Editing a minibinder against a cyanobacterial metal transport protein

The target is the periplasmic component/surface adhesin of an ABC-type metal ion transport system from Cyanobacteriota.

Target sequence: MNVNPQSEGRKQTLLKKAEGKGQKAKGLVPIVSSNASRQPYGWIAVTTLILGVLISGCNSTKSKPIGSEQSDKPQVVSTSTIITDWTEQVGGDEIQLKGILKPGADPHVYEPVPMDSQVLEDADLILYNGYNLEPGLIKLMNSAGVKAKKLAVGEVVKPLDFNYSGKRTPDPHVWGDAKNAIAMVNAIRDQLIELSPEDKEKFTQNAAQLTAQLQQVDVWITQQIQTIPEKQRKLVTTHDAFQYYSRAYNIPVAGTLIGISTEEQPSAQTVKRLSDSVKAVGVPAIFAETTINPALIKTVAQEAGVKLAPRELYSDSIGAPGGEGDSYVKMMVANTRTIVEALGGQYRAFEATQKPKTTSTR

Starting binder: QHRYSNRSRIIDSLVDDLEERAAANPNPRRARRMERIIRKLRRLLRQQDDADGSGPFTPDERREHDDQIAELLRRLLRLLD

Predicted starting complex, target first:
């Protein structure tokens, strides 16, 4: 269970009256109440009113508009919802984080909007998946106006290669293996420490908590998949997003309608071939994905005479806020439950042995 | 185009392929039947739905809409034979 720290970036120039956004002296305005504690040090009562007039020279030096209360925090931008979730957990309240993709959005075909340019140009650090997962955003972040350091978080791990027409094409879905997720979280930690060394202890502690949970998830998924009878332990999905999961946890991908990018478009012949193949494979169920309209894979299920699993997989995105899959860990747990139950395994709920810190109980 | 959500982009492309196959079908009765089904399917696809559940459908309505699309696709695939 993840507990997200709350971070409320507002744009509010409080320079003059600004309490101490970037202004320690404001916290030092003593409360002068020699006699019994009433008169705040002039300016607290003034904060109620009069101090608002006094230009204590806080943010009046320019470059500190009202919205700049977040200007003291590193401005971090992330692309995929998975990287956003990890970055939020590691960075906590010490960063201002903006995730470009929203839950349910498909990174392969996302077309940037003008605000995305502004967000990327204003960033101090950009965290993205790489391996061409998000080609529209990759093109945009490489434009001349974007000066932030960029980390391709997924490229810290060795990819599975898809050989296409004699050309090696890396499979971008690296997060499907929880061991890869650990390496990627640590890379995020290291970049955040480089960006804000004064927060090193917090980032290190937060990353350690997350990676400890990921280690438990990795073991649990391995055990859960092994409960599926071997003849039934095969995945059929809409797009080829599960090869890392497949290799890590020993559940072969037996078929997909499209390859590693949803930019690909199946023909009617491809749909018929998969339907015939699925009939021959003998799996108890095949799977829809939350980012892709399920009607297509449902057609395959009907043609093959095979059940469509009653729950969809989270492939390229975590789920909606408040839902079952609204973090990377919850997404992986939900997916594993969906697979195990649909393929005839014996589901046992994931129970993390170390709960998130209680101070982040929200 | 944004006539459909990104979730349905793949189905839109498949329908374009099926329309080409209908136009090339040597059996005129089958071609006309495919064309009628394709028109019905395109009307359904114009009813957008969002991946985050913010569209106009309740969950049950979304499920029924997806079922209708799947059945029409199935009928088209069978007419290819």
């Amino acid at each position: 269970m993840n507990v997200n720290p709350q971070s409320e970036g507002r744009k509010q120039t409080l320079l003059k009256k600004a309490e101490g956004k970037g202004q320690k002296a404001k916290g030092l305005v003593p409360i002068v109440s020699s006699n019994a504690s009433r008169q705040p040090y002039g300016w607290i009562a003034v904060t109620t009113l009069i101090l608002g007039v006094l230009i204590s020279g806080c943010n009046s030096t320019k470059s500190k508009p009202i919205g700049s209360e977040q200007s003291d925090k590193p401005q971090v931008v992330s692309t995929s919802t998975i990287i956003t979730d990890w970055t939020e957990q590691v960075g906590g309240d010490e960063i201002q984080l903006k995730g470009i993709l929203k839950p349910g959005a498909d990174p392969h075909v996302y077309e940037p909007v003008p605000m995305d340019s502004q967000v990327l140009e204003d960033a101090d650090l950009i965290l993205y998946n790489g391996y061409n997962l998000e080609p529209g955003l990759i093109k945009l972040m490489n434009s001349a106006g974007v000066k932030a350091k960029k980390l391709a978080v997924g490229e810290v791990v060795k990819p599975l290669d898809f050989n296409y027409s004699g050309k090696r094409t890396p499979d971008p879905h690296v997060w499907g293996d929880a061991k890869n997720a650990i390496a990627m979280v640590n890379a995020i930690r290291d970049q955040l420490i480089e960006l804000s060394p004064e927060d090193k202890e917090k980032f290190t502690q937060n990353a350690a908590q997350l990676t400890a949970q990921l280690q438990q998830v990795d073991v649990w998924i391995t055990q859960q998949i092994q409960t599926i009878p071997e003849k039934q332990r095969k995945l059929v999905t809409t797009h080829d997003a599960f090869q890392y999961y497949s290799r890590a946890y020993n559940i072969p991908v037996a078929g997909t309608l499209i390859g590693i990018s949803t930019e690909e478009q199946p023909s009617a012949q491809t749909v018929k071939r998969l339907s015939d193949s699925v009939k021959a494979v003998g799996v108890p169920a095949i799977f829809a994905e939350t980012t892709i309209n399920p009607a297509l894979i449902k057609t395959v299920a009907q043609e093959a005479g095979v059940k469509l699993a009653p729950r969809e997989l989270y492939s390229d995105s975590i789920g909606a806020p408040g839902g079952e899959g609204d973090s990377y860990v919850k997404m992986m747990v939900a997916n594993t439950r969906t697979i195990v139950e649909a393929l005839g395994g014996q589901y046992r709920a994931f129970e993390a042995t170390q709960k998130p810190k209680t101070t982040s109980t929200r | 185009q944004h006539r459909y959500s990104n979730r349905s982009r793949i189905i839109d492309s498949l329908v374009d392929d099926l329309e080409e196959r209908a136009a090339a079908n040597p059996n005129p009765r089958r071609a006309r039947r495919m064309e009628r089904i394709i028109r019905k399917l395109r009307r359904l696809l114009r009813q957008q739905d969002d991946a985050d559940g913010s569209g106009p459908f309740t969950p049950d309505e979304r499920r029924e809409h997806d079922d209708q699309i799947a059945e029409l696709l199935r009928r088209l695939l069978r007419l290819l034979d």

Nothing here is measured in a lab: all structures and outcomes are computed predictions.

The binder's Asp66, in helix 3, rests against the target's Pro294. Does binding get worse or better with Asp66→Glu? Better, the prediction says, so this mutant becomes the baseline. Glu66 keeps both the charge and the Pro294 contact. Its extra methylene may reach the proline ring more comfortably, though no new contact accounts for the gain.

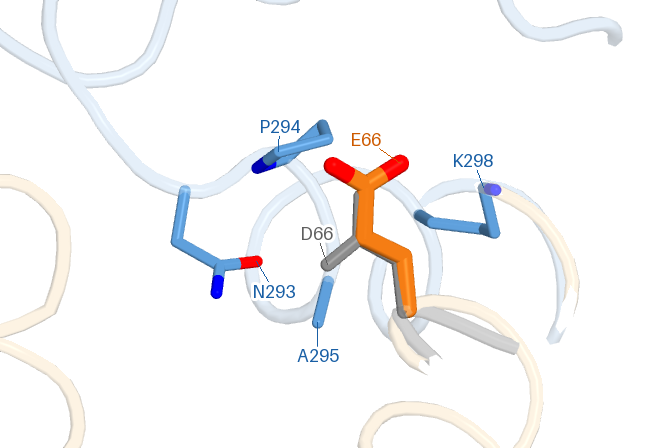
Asp66→Glu near the target's Pro294 and Lys298, with the old binder laid onto the new pose and the old side chain gray, the new one orange and target residues blue. These views use one predicted model apiece and draw its polar contacts as dashes; only those that persist from model to model count as bonds in the text.

The binder's Gly55 lies in a loop without lasting target contact, while Ala70, in helix 3, sits against the target's Ala295 and Lys298 and hydrogen-bonds to Thr299 through its backbone. Is Gly55→Arg/Ala70→Ser a poorer binder than the baseline? Yes, it is predicted to be poorer. Arg55 finds no partner. Ser70 adds hydrogen bonds to the target's Thr299 and Gln302 but leaves Ala295, and as the binder shifts, its Arg21 and Leu73 lose the target's Ala268 and Leu296. Polar bonds may not repay lost packing, though either edit could be responsible.

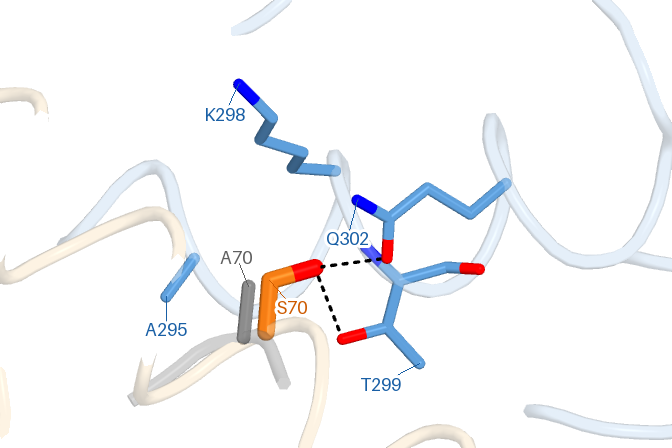
Ala70→Ser beside the target's Ala295, Lys298, Thr299 and Gln302.

The binder's Ile11, in helix 1, leans on the target's Asn293 and Leu296, and Glu66 on Pro294. Is Ile11→Val/Glu66→Asp a good idea or a bad one? Bad; predicted binding drops sharply. Val11 keeps the same partners, but Asp66 only grazes the target, and the binder's Ile10 and Leu73 slip off the target's Ile292 and Leu296. Undoing the earlier gain probably costs something, and the shorter valine may fill its space less well.

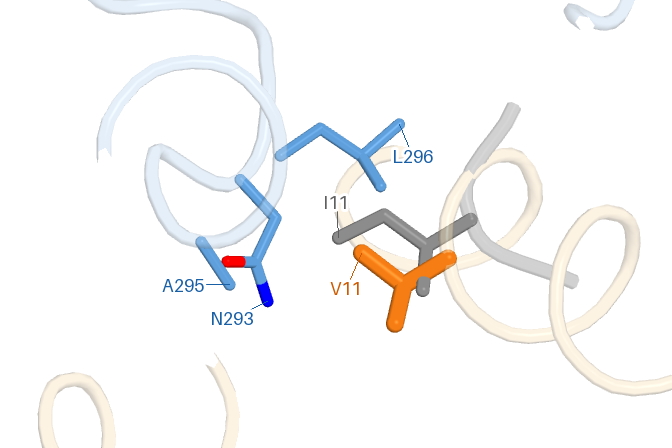
Ile11→Val beside the target's Asn293, Ala295 and Leu296.

Arg3, in the binder's opening loop, has no regular partner on the target. Does Arg3→Lys weaken or strengthen binding? Most likely neither, by the prediction, and the baseline stays. The pose moves, but Lys3 is just as unattached, which fits an exchange of similar charges outside the interface.

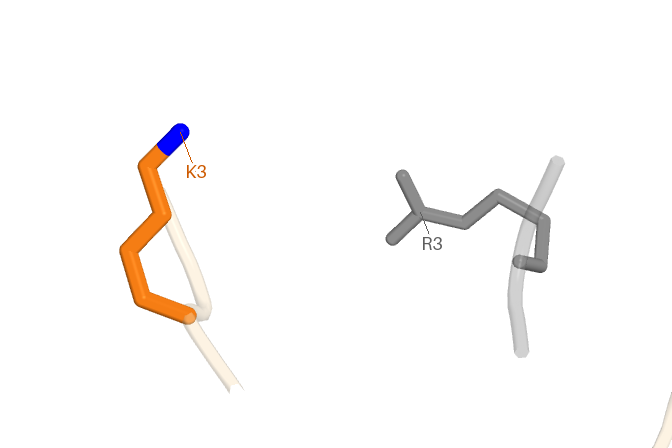
Arg3→Lys, with the old binder laid onto the new pose and no target residue near enough to draw.

The binder's Thr58 is a loop residue free of the target, and Leu80, at the end of helix 3, lies against the target's Lys272. Does Thr58→Leu/Leu80→Phe make a poorer binder? Yes, a much poorer one in the prediction. The mutant cannot be placed reliably, so its contacts are unknown. A rigid ring may fit badly at position 80, or losing threonine may unsettle the loop.

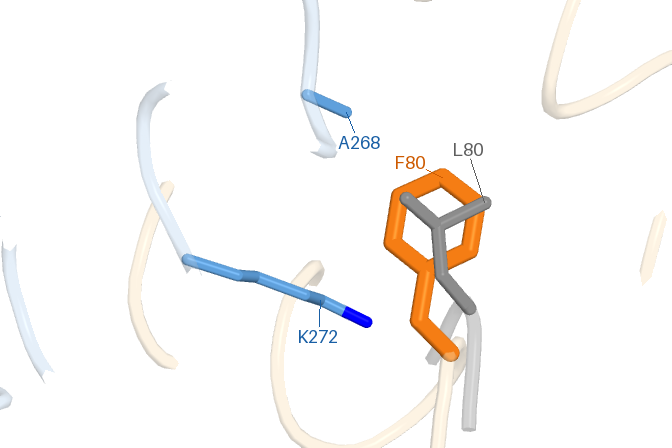
Leu80→Phe near the target's Ala268 and Lys272, with the mutant laid onto the earlier design's pose.

What about Glu66→Tyr, replacing the binder side chain that rests on the target's Pro294: good idea or bad? Bad; expected affinity falls. Tyr66 touches both Pro294 and Asn293, but the binder moves and its Arg21 loses the target's Ala268. With aspartate also behind glutamate, this site seems to suit a side chain that is long yet slender.

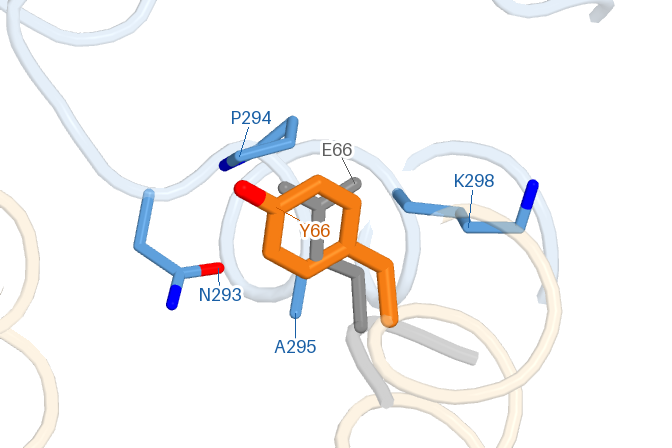
Glu66→Tyr beside the target's Asn293, Pro294, Ala295 and Lys298.

The binder's Arg21, in helix 1, touches the target's Ala268, and Gln48, in helix 2, hydrogen-bonds to the target's Asn293. Is binding worse or better with Arg21→Thr/Gln48→Tyr? It is predicted to be better, and both edits enter the baseline. Thr21 leaves the interface, while Tyr48 packs against Asn293. In the adjusted pose the binder's Leu73 gains the target's Ala295, while its Leu14 loses Val271 and its Asp17 loses Ser267 and Ala268. The broad ring may cover Asn293 usefully, but neither edit is tested alone.

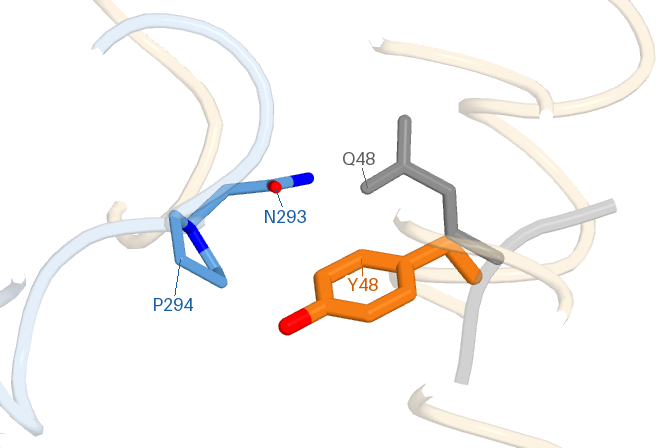
Gln48→Tyr beside the target's Asn293 and Pro294.

Asp81, the binder's last residue, now only brushes the target's Lys272. Is Asp81→Tyr a poorer binder than the baseline? Yes, far poorer by prediction, with no dependable bound arrangement. Aspartate forms a salt bridge with that lysine in the starting design, so its negative charge may matter even when the contact is slight.

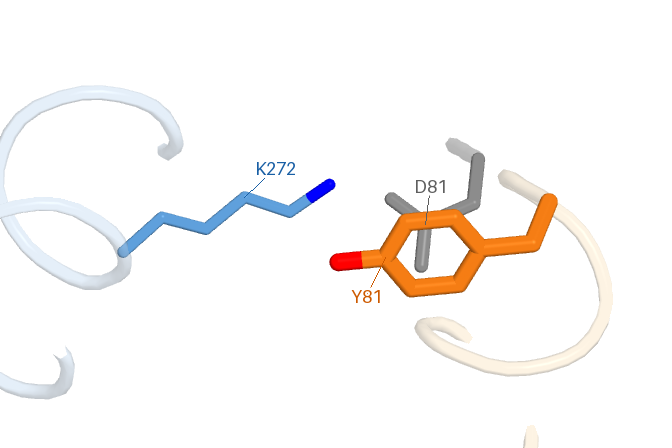
Asp81→Tyr near the target's Lys272, with the mutant laid onto the earlier design's pose.

The binder's Ala70 still nestles against the target's Ala295 and Lys298, its backbone bonded to Thr299. Good idea or bad to try Ala70→Ile? Bad; modelled binding drops steeply. Ile70 packs against these same residues, but its backbone hydrogen bond disappears. Despite some new contacts elsewhere, the binder's Arg7 and Ser8 lose their hydrogen bonds to the target's Asn293, and Arg7 also lets go of Thr290. The branched side chain probably wedges the binder out of position.

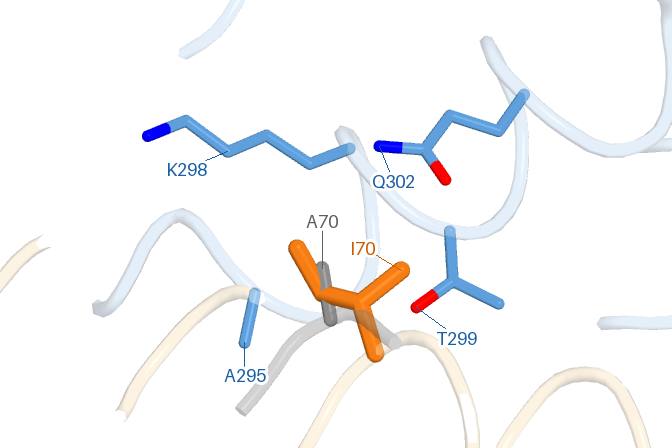
Ala70→Ile beside the target's Ala295, Lys298, Thr299 and Gln302.

His2, near the binder's N-terminus, just skims the target's Arg38. Does His2→Gln make binding worse or better? Most likely neither, according to the prediction, and the edit is not kept. The pose shifts and Gln2 holds on to nothing, suggesting that the glancing contact contributes little.

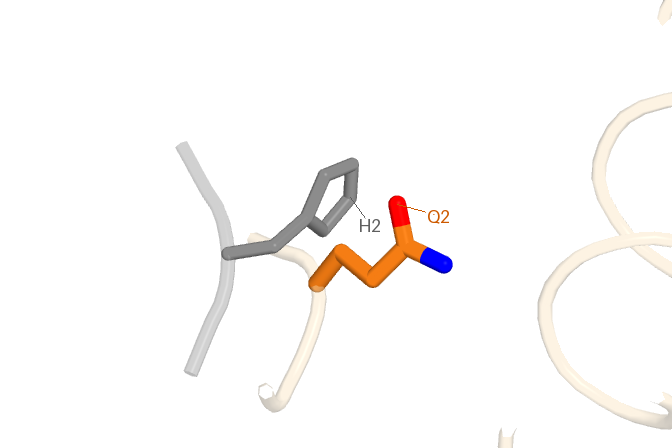
His2→Gln, with no target residue close enough to be shown.

The binder's Arg3 remains unengaged, and Leu80 now lightly touches the target's Ala268. Is Arg3→Leu/Leu80→Glu a poorer binder? Yes, it is predicted to be much poorer, and no trustworthy pose emerges. Both mutants that replace Leu80 fare badly, hinting that leucine suits this spot, but each carries another edit that could be to blame.

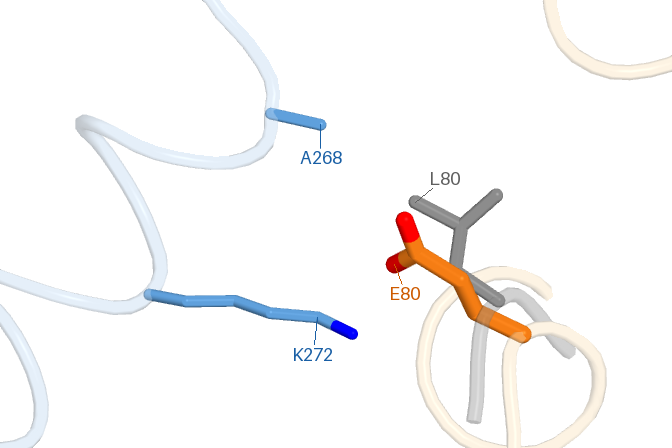
Leu80→Glu near the target's Ala268 and Lys272, with the mutant laid onto the earlier design's pose.

Neither the binder's Arg3 nor its Asp52, in helix 2, stays in touch with the target. Is Arg3→Lys/Asp52→Met a good idea or a bad one? Good; predicted affinity rises, and this becomes the baseline. Lys3 grazes the target's Glu111, while Met52 has no lasting contact. As the binder resettles, its Arg7 gains a hydrogen bond to the backbone of the target's Gly104, and its Arg74 loses a salt bridge to Glu303. The effect may be indirect. Lys3 alone is neutral on an earlier baseline, which hints at Met52 or the combination without settling the matter.

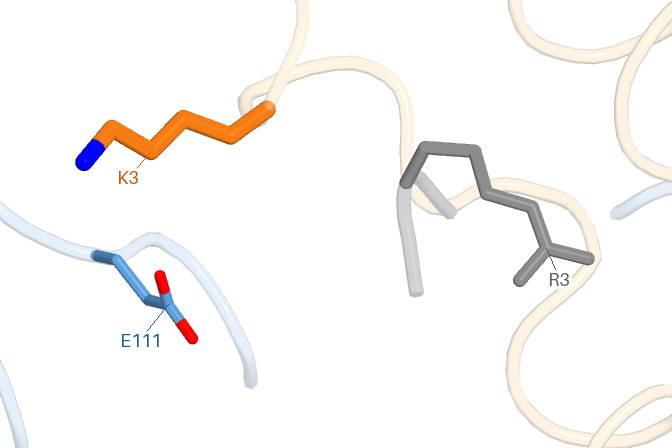
Arg3→Lys near the target's Glu111, with the old binder laid onto the new pose.

The binder's Leu77, in helix 3, sits on the target's Ala268 and Val271. Does binding get worse or better with Leu77→Gln? Far worse, the prediction says, leaving the binder's placement uncertain. A polar amide is probably a poor replacement for leucine against this nonpolar patch.

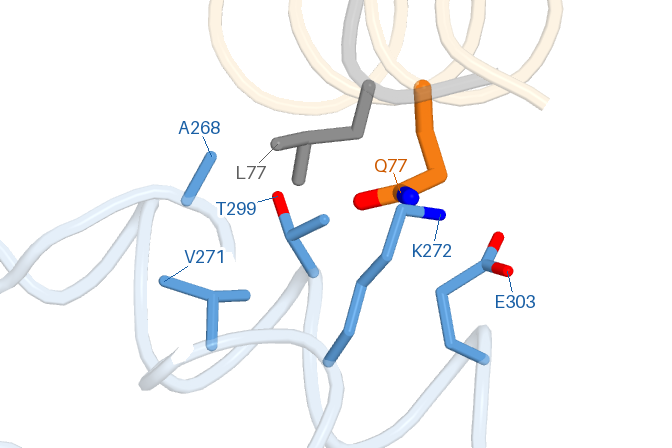
Leu77→Gln near the target's Ala268, Val271 and Lys272, with the mutant laid onto the earlier design's pose.

The best design overall carries Arg3→Lys/Arg21→Thr/Gln48→Tyr/Asp52→Met/Asp66→Glu. It is predicted to bind far better than the start, with a confidently modelled interface.

Final binder: QHKYSNRSRIIDSLVDDLEETAAANPNPRRARRMERIIRKLRRLLRQYDDAMGSGPFTPDERREHEDQIAELLRRLLRLLD

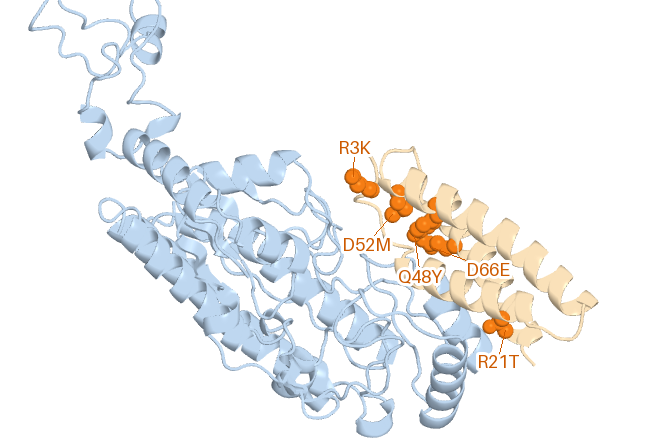
The whole final complex, with the target pale blue, the binder pale orange and side chains that differ from the start as orange spheres.

So what does this target want? The predictions favor a nonpolar core, with the binder's Ile10, Ile11, Leu14, Ile69, Leu73 and Leu77 covering the target's surface around Ala268, Val271, Ile292, Ala295 and Leu296. They favor a small alanine at binder position 70, glutamate at 66 against the target's Pro294, and preserved hydrogen bonds from the binder's Arg7 and Ser8 to the target's Asn293, where Tyr48 also packs. Around the rim, the binder's Asp67 and Asp81 pair with the target's Lys298 and Lys272, and its Arg62 and Arg78 with Glu312 and Glu303, though of these only Asp81 is tested.

The predictions argue against bulk at binder position 70, a polar side chain at 77, and tyrosine at 66 or 81. Less certainly, they discourage shortening Ile11, putting serine at 70 or replacing Leu80.